Student: The site on this DUF7716 domain-containing protein from Eubacteriales mixes acidic side chains with aromatic and aliphatic ones, many of them on loops. How can a small helical binder satisfy both charged and greasy surfaces?

The target is: MGKVEWRKPYKISELIEIVTKDYWVLNEPDIHGKHLCPDTGIFDLQLYTRKFEEEIYEDLVCYLEDYPEITDDDEEVFPEFVAEEGLVLLYSGENFEAVISGAFDQKLNPSMKEFIDSLNYYRDNDSYLDLE

The starting 63-residue minibinder is: SNKDRQIKMIITLLQRIKYYAGLPPLTEEDIEEIIKILEKFSEEDLKALIKILQRVLRKARRQ

Co-folded model of the target and the binder:
């Protein structure tokens, strides 16, 4: 299995490592997509923190939980765990994975600083950081 | 480039949406055609499309 666990504390560095390990084993592309890309579980979840963070950093602790329900009025209703623990949304799982894999596409071995910079850049700009 | 990564994300989102919708995955030929179309869009349009597809994905997953 190798999937992340819901509602468990993870450091950002640990989640990055989980994504990069699965990325490293990727062979493209069975047209069915099924086995060559192990599902980490991050893509379909959201990353939440105990308080609002202006910057993402390596040792920042977050939790994985389902995404909020979006009502017909575009209002977000957060999962019970998130509400009960007073958590705030840090990052969508799909954006997290896209940013980390995007850094890996640019450079064979991005540093932890480069991954963190890429995460913060996307969060601030809705666009991907060019490394180098 | 940023645009290449936006296009890759859009394709990833489409494949995941199709998976949750019970539809067959995009073929390599489909992907090539989609890339050609998306290359004509601006980065701002691609950014907006990503956000739309993220909403579609979350709805598809809840079914």
């Amino acid at each position: 299995m190798g999937k992340v666990e819901w509602r468990k504390p993870y450091k950002i560095s640990e989640l990055i490592e989980i994504v990069t390990k699965d990325y490293w084993v990727l062979n493209e592309p069975d047209i069915h997509g099924k086995h060559l890309c192990p599902d980490t579980g991050i893509f379909d979840l959201q990353l939440y923190t105990r308080k609002f963070e202006e910057e993402i950093y390596e040792d920042l602790v977050c939790y994985l939980e389902d995404y909020p329900e979006i009502t017909d009025d575009d209002e977000e209703v957060f999962p019970e765990f998130v509400a009960e623990e007073g958590l705030v949304l840090l990052y969508s799982g799909e954006n997290f994975e896209a940013v980390i894999s995007g850094a890996f596409d640019q450079k064979l071995n991005p540093s932890m600083k480069e991954f963190i910079d890429s995460l913060n850049y996307y969060r601030d700009n809705d666009s991907y950081l060019d490394l180098e | 480039s940023n645009k290449d990564r936006q296009i890759k994300m859009i394709i990833t989102l489409l494949q995941r949406i199709k998976y949750y919708a019970g539809l067959p995955p995009l073929t390599e030929e489909d992907i090539e055609e989609i890339i050609k179309i998306l290359e004509k869009f601006s980065e701002e349009d691609l950014k907006a499309l990503i956000k739309i597809l993220q909403r579609v994905l979350r709805k598809a997953r809840r079914q």

Tutor: It begins with helices 1 and 3 against the site, offering arginines and lysines to the carboxylates and nonpolar side chains to the target's F43 and A98. Every structure and binding outcome we discuss is a computed prediction, not a measurement. Each mutant is compared with the parent sequence, meaning the best design so far.

Student: What does R62W do, near the end of the binder's helix 3?

Tutor: It is computed to be favorable. Arginine forms a salt bridge with the target's D66 and contacts Y67. Tryptophan instead lies along D66, P68 and E69 and hydrogen-bonds to the P68 backbone, suggesting that this stretch suits a broad ring. The binder's R55 also gains contact with the target's I70 and D74. This mutant becomes the parent sequence.

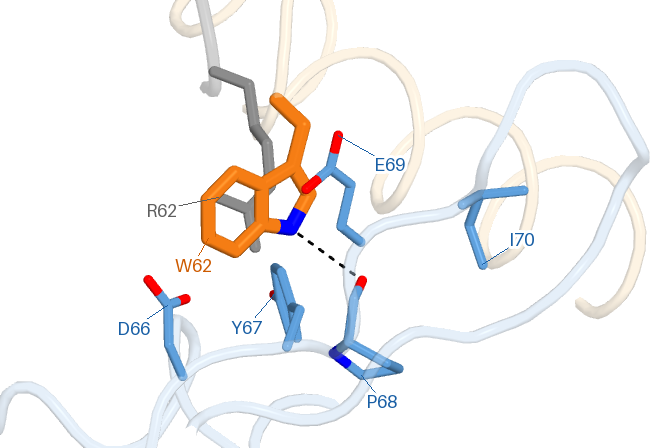
R62W beside target residues D66, P68 and E69, with the old side chain gray, the new one orange and the target's residues blue. In every panel, a dashed line is a polar contact in that particular model; the text counts only contacts that most of the models share.

Student: And R58Q, one turn earlier?

Tutor: That mutant is less likely to bind, by the model. Glutamine keeps contact with the target's Y67 and reaches I70 and the P68 backbone, but gives up a salt bridge to E94 and a hydrogen bond to Q46. In this background, the exchange apparently does not pay.

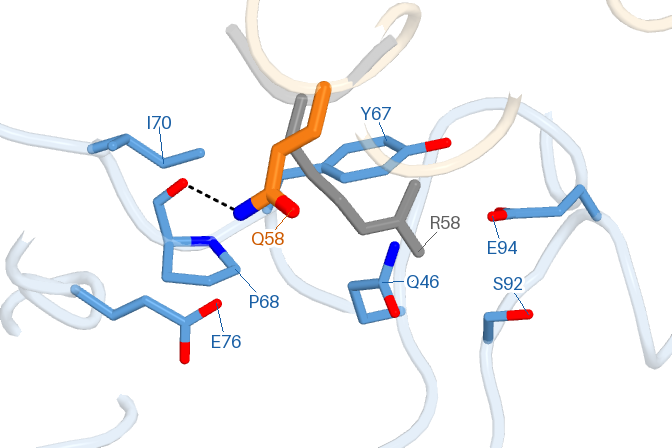
R58Q with target residues Q46, Y67, P68, I70 and E94.

Student: What about R5Y in helix 1?

Tutor: It is predicted to be harmless, though no improvement. Both side chains rest against the target's Q106 and Y128. Tyrosine loses the salt bridge to D130 but hydrogen-bonds to D105 and the G102 backbone, which may compensate. The parent sequence keeps R5.

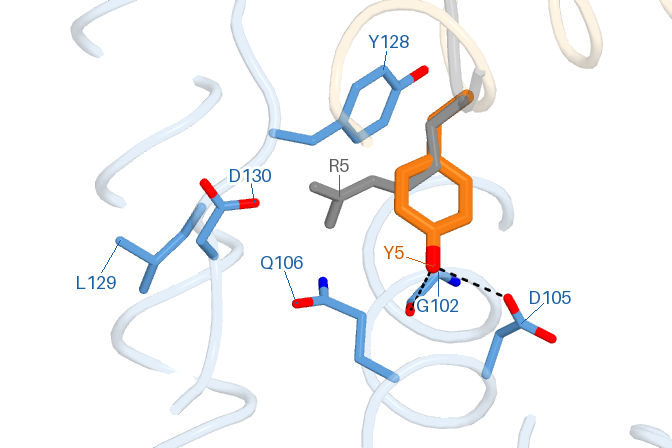
R5Y with target residues G102, D105, Q106, Y128 and D130.

Student: Suppose we combine D4E, Q15I and I35E.

Tutor: The combination is computed to be unfavorable. Binder positions 4 and 35 make no lasting contact before or after, and the new isoleucine only grazes the target's H35 and L36. The binder's R55 loses its bonds to the target's D74 and E76, but the contacts do not show which substitution is responsible.

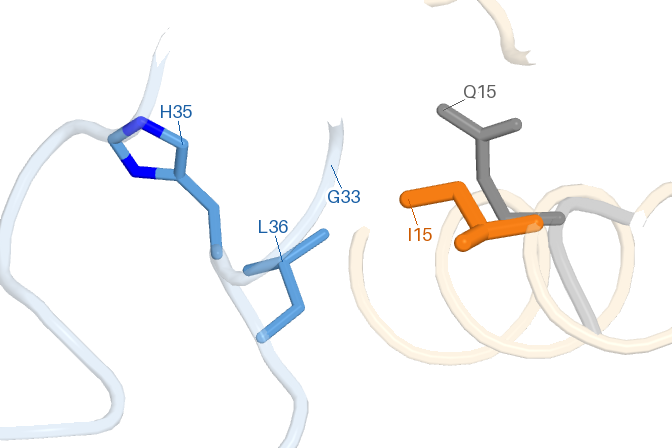
Q15I near target residues G33, H35 and L36.

Student: How do L13P, Q15L, K51A and R58M fare together?

Tutor: They are predicted to be very harmful, and the model cannot place the binder reliably. K51A and R58M remove the charges that pair with the target's D126 and E94. Proline, which lacks a backbone NH, may also disrupt helix 1. The blame cannot be divided among the four.

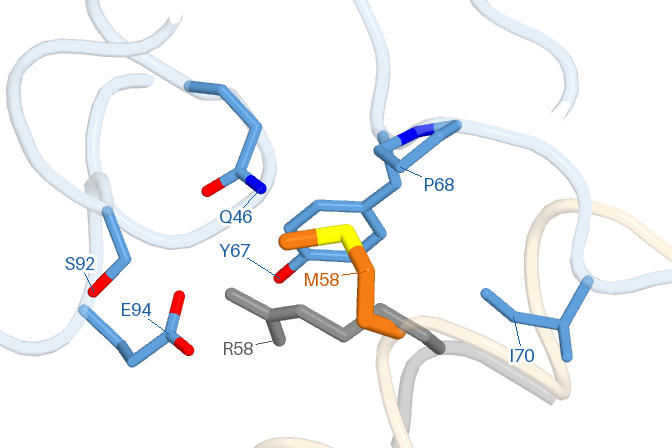
R58M laid onto the parent's pose, near target residues Q46, Y67 and E94.

Student: What happens with K47R in helix 3?

Tutor: Predicted binding is essentially unchanged. Both side chains lie against the target's D126, and a hydrogen bond to the N125 backbone gives way to one with S127. Either long, positive side chain seems to fit, and K47 stays.

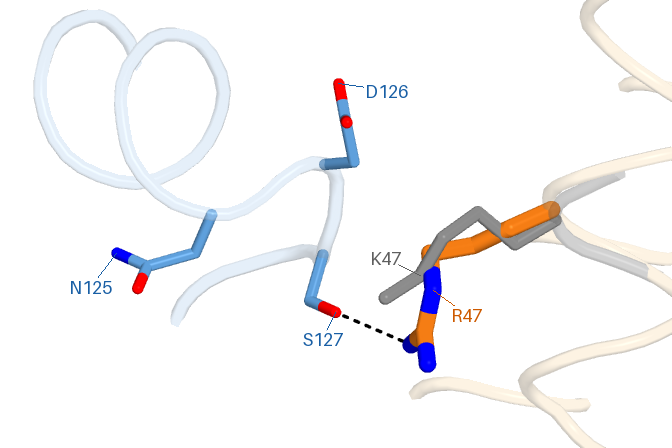
K47R with target residues N125, D126 and S127.

Student: And R16Q in helix 1?

Tutor: This mutant is far less likely to bind, by the model, and has no dependable bound arrangement. Arginine lies against the target's F43 while forming a salt bridge with D44. Glutamine is shorter and neutral. Since nothing else changes, I infer that arginine's reach and charge help anchor the interface.

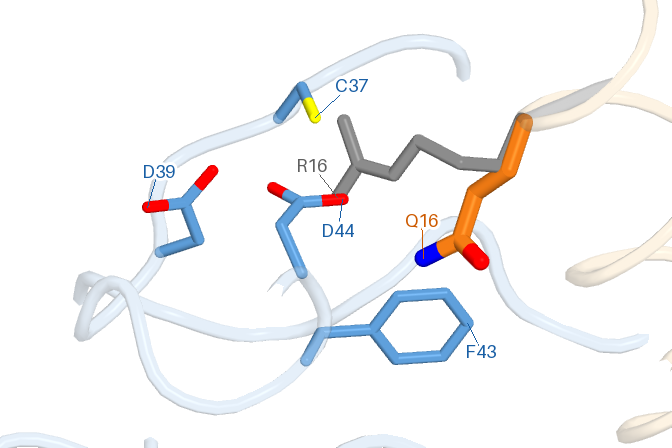
R16Q laid onto the parent's pose, near target residues F43 and D44.

Student: What about D4V, K8E and I31L?

Tutor: Together they are computed to be about neutral, and are not kept. Binder position 4 stays clear of the target, and position 31 loses only a glancing touch. K8E replaces a salt bridge to the target's D105 with neighboring negative charges. That should repel, so the contacts do not explain the tolerance.

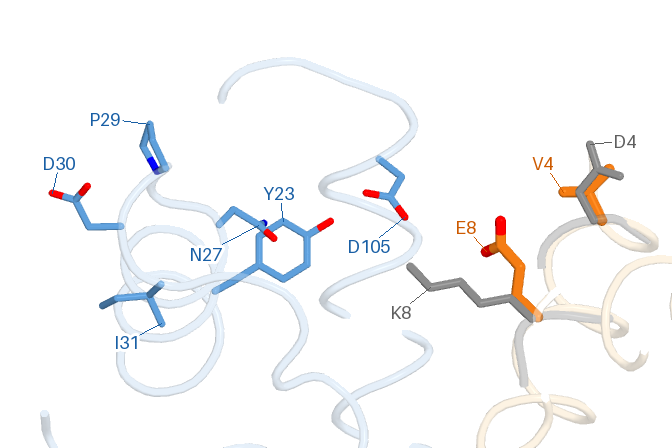
K8E and D4V with target residues including D30, I31 and D105.

Student: And I31L with L57Y and K59A?

Tutor: That set is predicted to be harmful. At binder position 57, tyrosine trades leucine's contact with the target's Y67 for hydrogen bonds to D44 and the F43 backbone. Alanine abandons lysine's contacts with the target's I70 and D74, and the binder's R55 lets go of both too. Those losses may outweigh the new bonds.

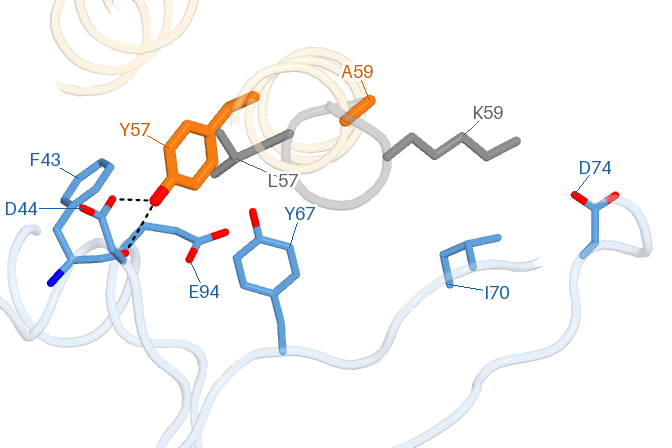
L57Y and K59A with target residues F43, D44, Y67, I70 and D74.

Student: What comes of Q6H, K8E, L13M and R58N?

Tutor: The result is computed to be strongly unfavorable. Histidine preserves contact with the target's Y128, and methionine, like leucine, only brushes the surface. However, the binder's E8 faces the target's D105, N58 lacks the salt bridge to E94, and K51 loses its bridge to D126. Losing these charge pairs together is a plausible cause.

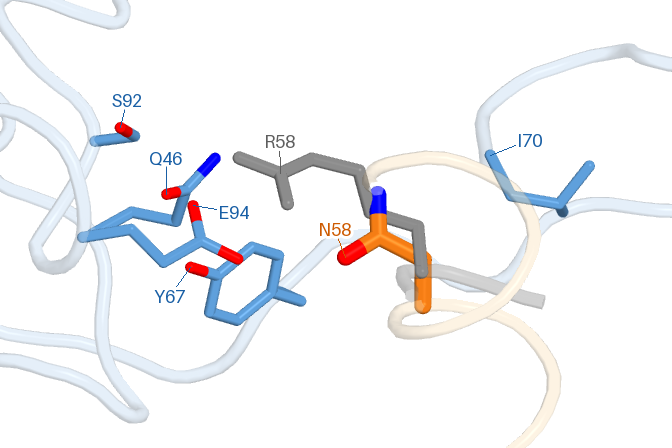
R58N with target residues Q46, Y67 and E94.

Student: How about R5L, Y20A and K47Y?

Tutor: By the model, this mutant is less likely to bind. Leucine still meets the target's Q106 and Y128 but cannot bond to D130 or L129, and alanine drops the hydrogen bond to D44. The new tyrosine does bond to D126, while the binder's K51 loses its salt bridge there. The polar losses may add up.

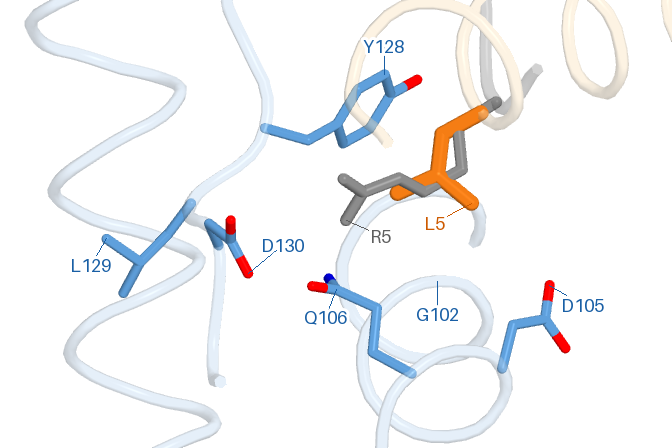
R5L with target residues G102, Q106, Y128, L129 and D130.

Student: And I7Y, M9S, K47T and K59V?

Tutor: They are predicted to be harmful as a group. Serine hydrogen-bonds to the target's Y128 but vacates methionine's place against E94, N95 and A98. Valine loses contact with I70 and D74, threonine stays beside D126, and binder position 7 remains out of contact. Shorter side chains at 9 and 59 may leave too much surface uncovered.

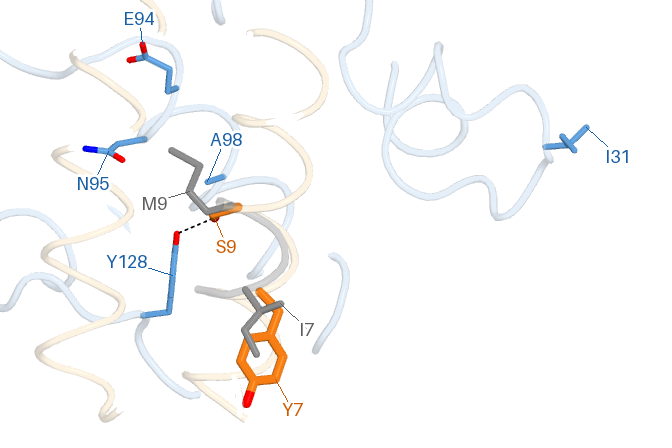
M9S and I7Y with target residues including E94, N95, A98 and Y128.

Student: What do R5Y, M9F and T12V do together?

Tutor: They are predicted to be helpful, and all three enter the parent sequence. Phenylalanine keeps contact with the target's E94 and A98 and adds L36. Valine, shaped like threonine but without its hydroxyl, retains F43 and adds G33 and L36. Tyrosine rests against D105, Q106 and Y128. Because R5Y alone is neutral, better nonpolar contact around L36 is the likelier explanation, though the individual contributions are unresolved.

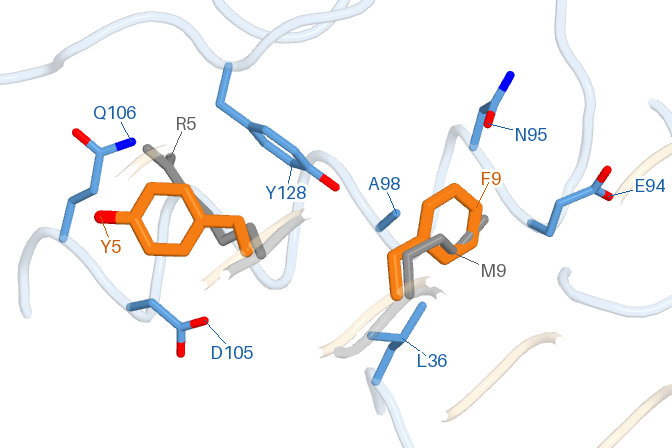
M9F and R5Y with target residues L36, E94, A98, D105, Q106 and Y128.

Student: What about N2Y, R16P, K51R and R58K?

Tutor: Computed binding is far less favorable, with no reliable placement. The swaps at binder positions 51 and 58 preserve charge, while N2Y replaces a residue bonded to the target's Y128 backbone. R16P removes the partner of the target's F43 and D44 and puts proline in a helix. Given R16Q, it is the leading suspect.

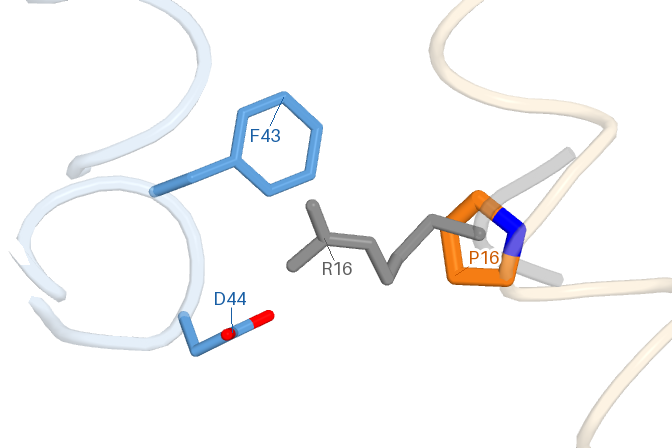
R16P laid onto the parent's pose, near target residues F43 and D44.

Student: And V12H alone?

Tutor: It is predicted to be very harmful. Histidine still touches the target's F43 but loses G33 and L36, and the binder's K8 and F9 lose L36 as well. A larger, polar ring seems a poor fit for a space that accepts threonine or valine.

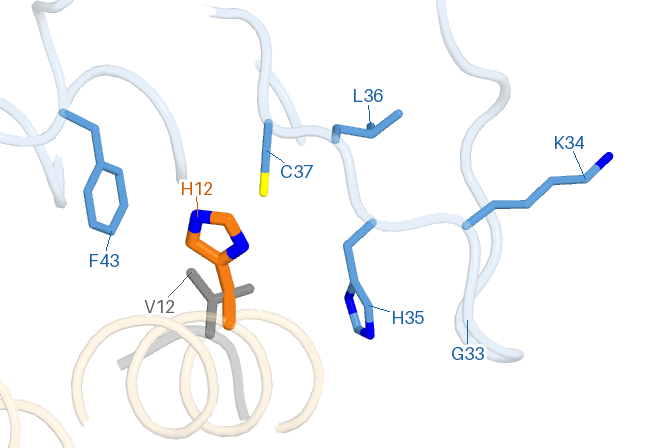
V12H with target residues G33, H35, L36 and F43.

Student: How do K8E, R16L, I31R and K47R fare?

Tutor: The mutant is much less likely to bind, by the model, which finds no trustworthy complex. In the parent sequence, K8 contacts the target's L36, S101 and D105, and the binder's I31 meets the target's H32, so both substitutions could matter. K47R is harmless alone in an earlier parent. Leucine cannot form R16's salt bridge to the target's D44, consistent with the other replacements there.

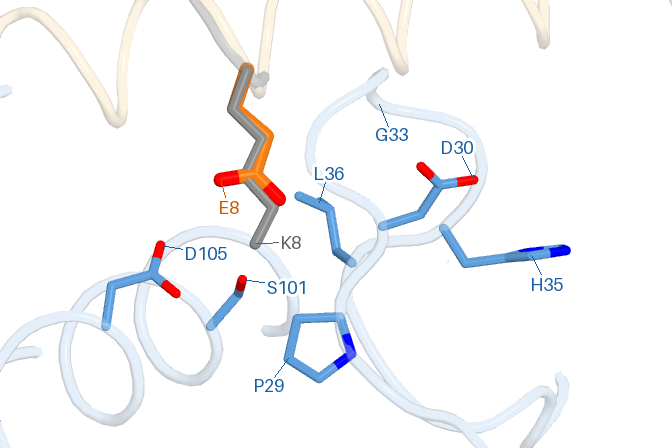
K8E laid onto the parent's pose, near target residues L36, S101 and D105.

Student: What about E28I, L38G, I52K and R58Q?

Tutor: This set is computed to be favorable and becomes the parent sequence. Isoleucine gives helix 2 a new contact with the target's H32, whose backbone also accepts a bond from the binder's Q15. Positions 38 and 52 stay off the interface. Q58 loses the bridge to the target's E94 but engages I70, P68 and E76. R58Q alone is unfavorable in an earlier parent, so context appears to matter, and no single substitution earns the credit.

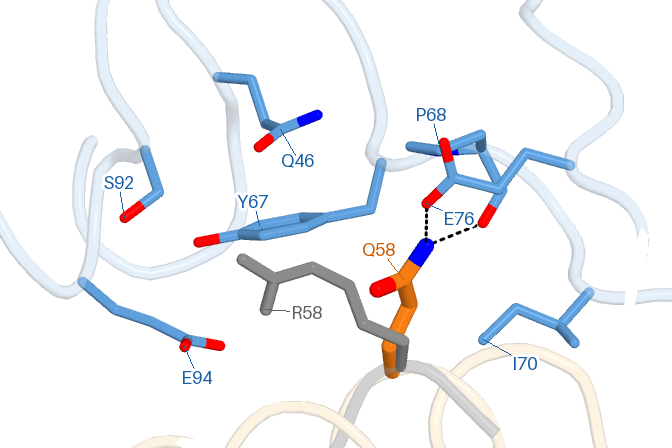
R58Q with target residues Y67, P68, I70, E76 and E94.

Student: And N2L, K8E, L13K and K47R?

Tutor: They are predicted to be severely harmful, leaving the binder's position uncertain. N2L replaces the residue bonded to the target's Y128, and K8E reverses the charge facing D105. L13K puts a charge where leucine skims the target's F43 and may support the binder's own core. K47R preserves charge. The cause is not isolated.

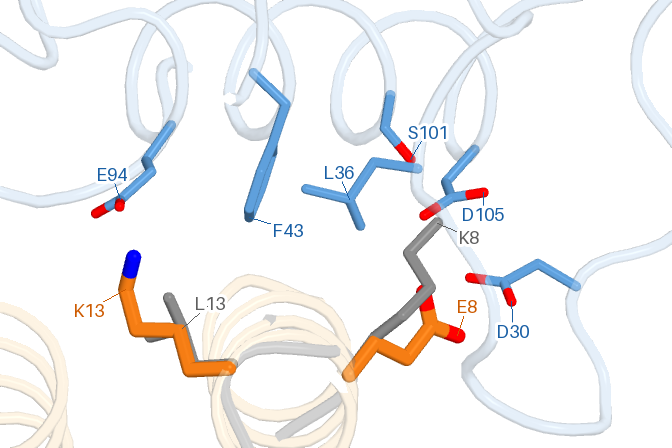
K8E and L13K laid onto the parent's pose, near target residues L36, F43, E94 and D105.

Student: Which design is best overall?

Tutor: The one carrying R5Y, M9F, T12V, E28I, L38G, I52K, R58Q and R62W. By the model, it is far more likely to bind than the start, and its interface is confidently predicted.

Its sequence is: SNKDYQIKFIIVLLQRIKYYAGLPPLTIEDIEEIIKIGEKFSEEDLKALIKKLQRVLQKARWQ

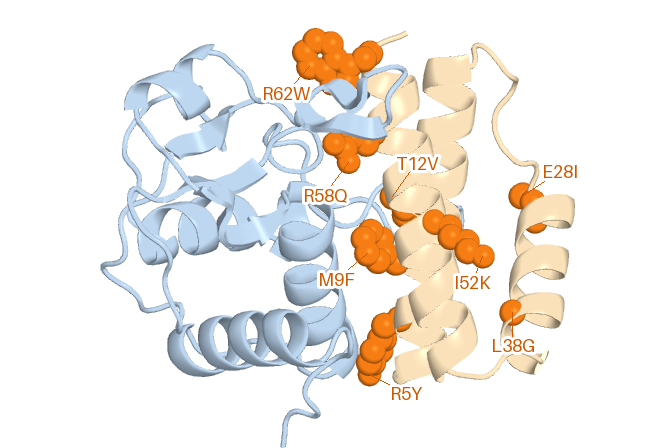
The final complex, with the target pale blue, the binder pale orange and side chains that differ from the start as orange spheres.

Student: So what does this target want from a binder?

Tutor: The predictions favor a nonpolar patch supported by long, positive side chains. On helix 1, that means arginine at 16 for the target's F43 and D44, compact valine at 12 against L36 and F43, and a large hydrophobic residue at 9 over A98. On helix 3, they favor tryptophan at 62 against the target's P68. The best design also keeps K47 and K51 beside the target's D126, R55 and K59 near I70 and D74, and R61 between D44 and E94. Position 5 accepts arginine or tyrosine, while the choice at 58 depends on context.

The clearest things to avoid are replacing R16 and putting a bulky polar ring at 12. With less certainty, since the evidence comes from combined substitutions, the predictions also discourage helix prolines, shortening positions 9 and 59, and removing several salt bridges at once.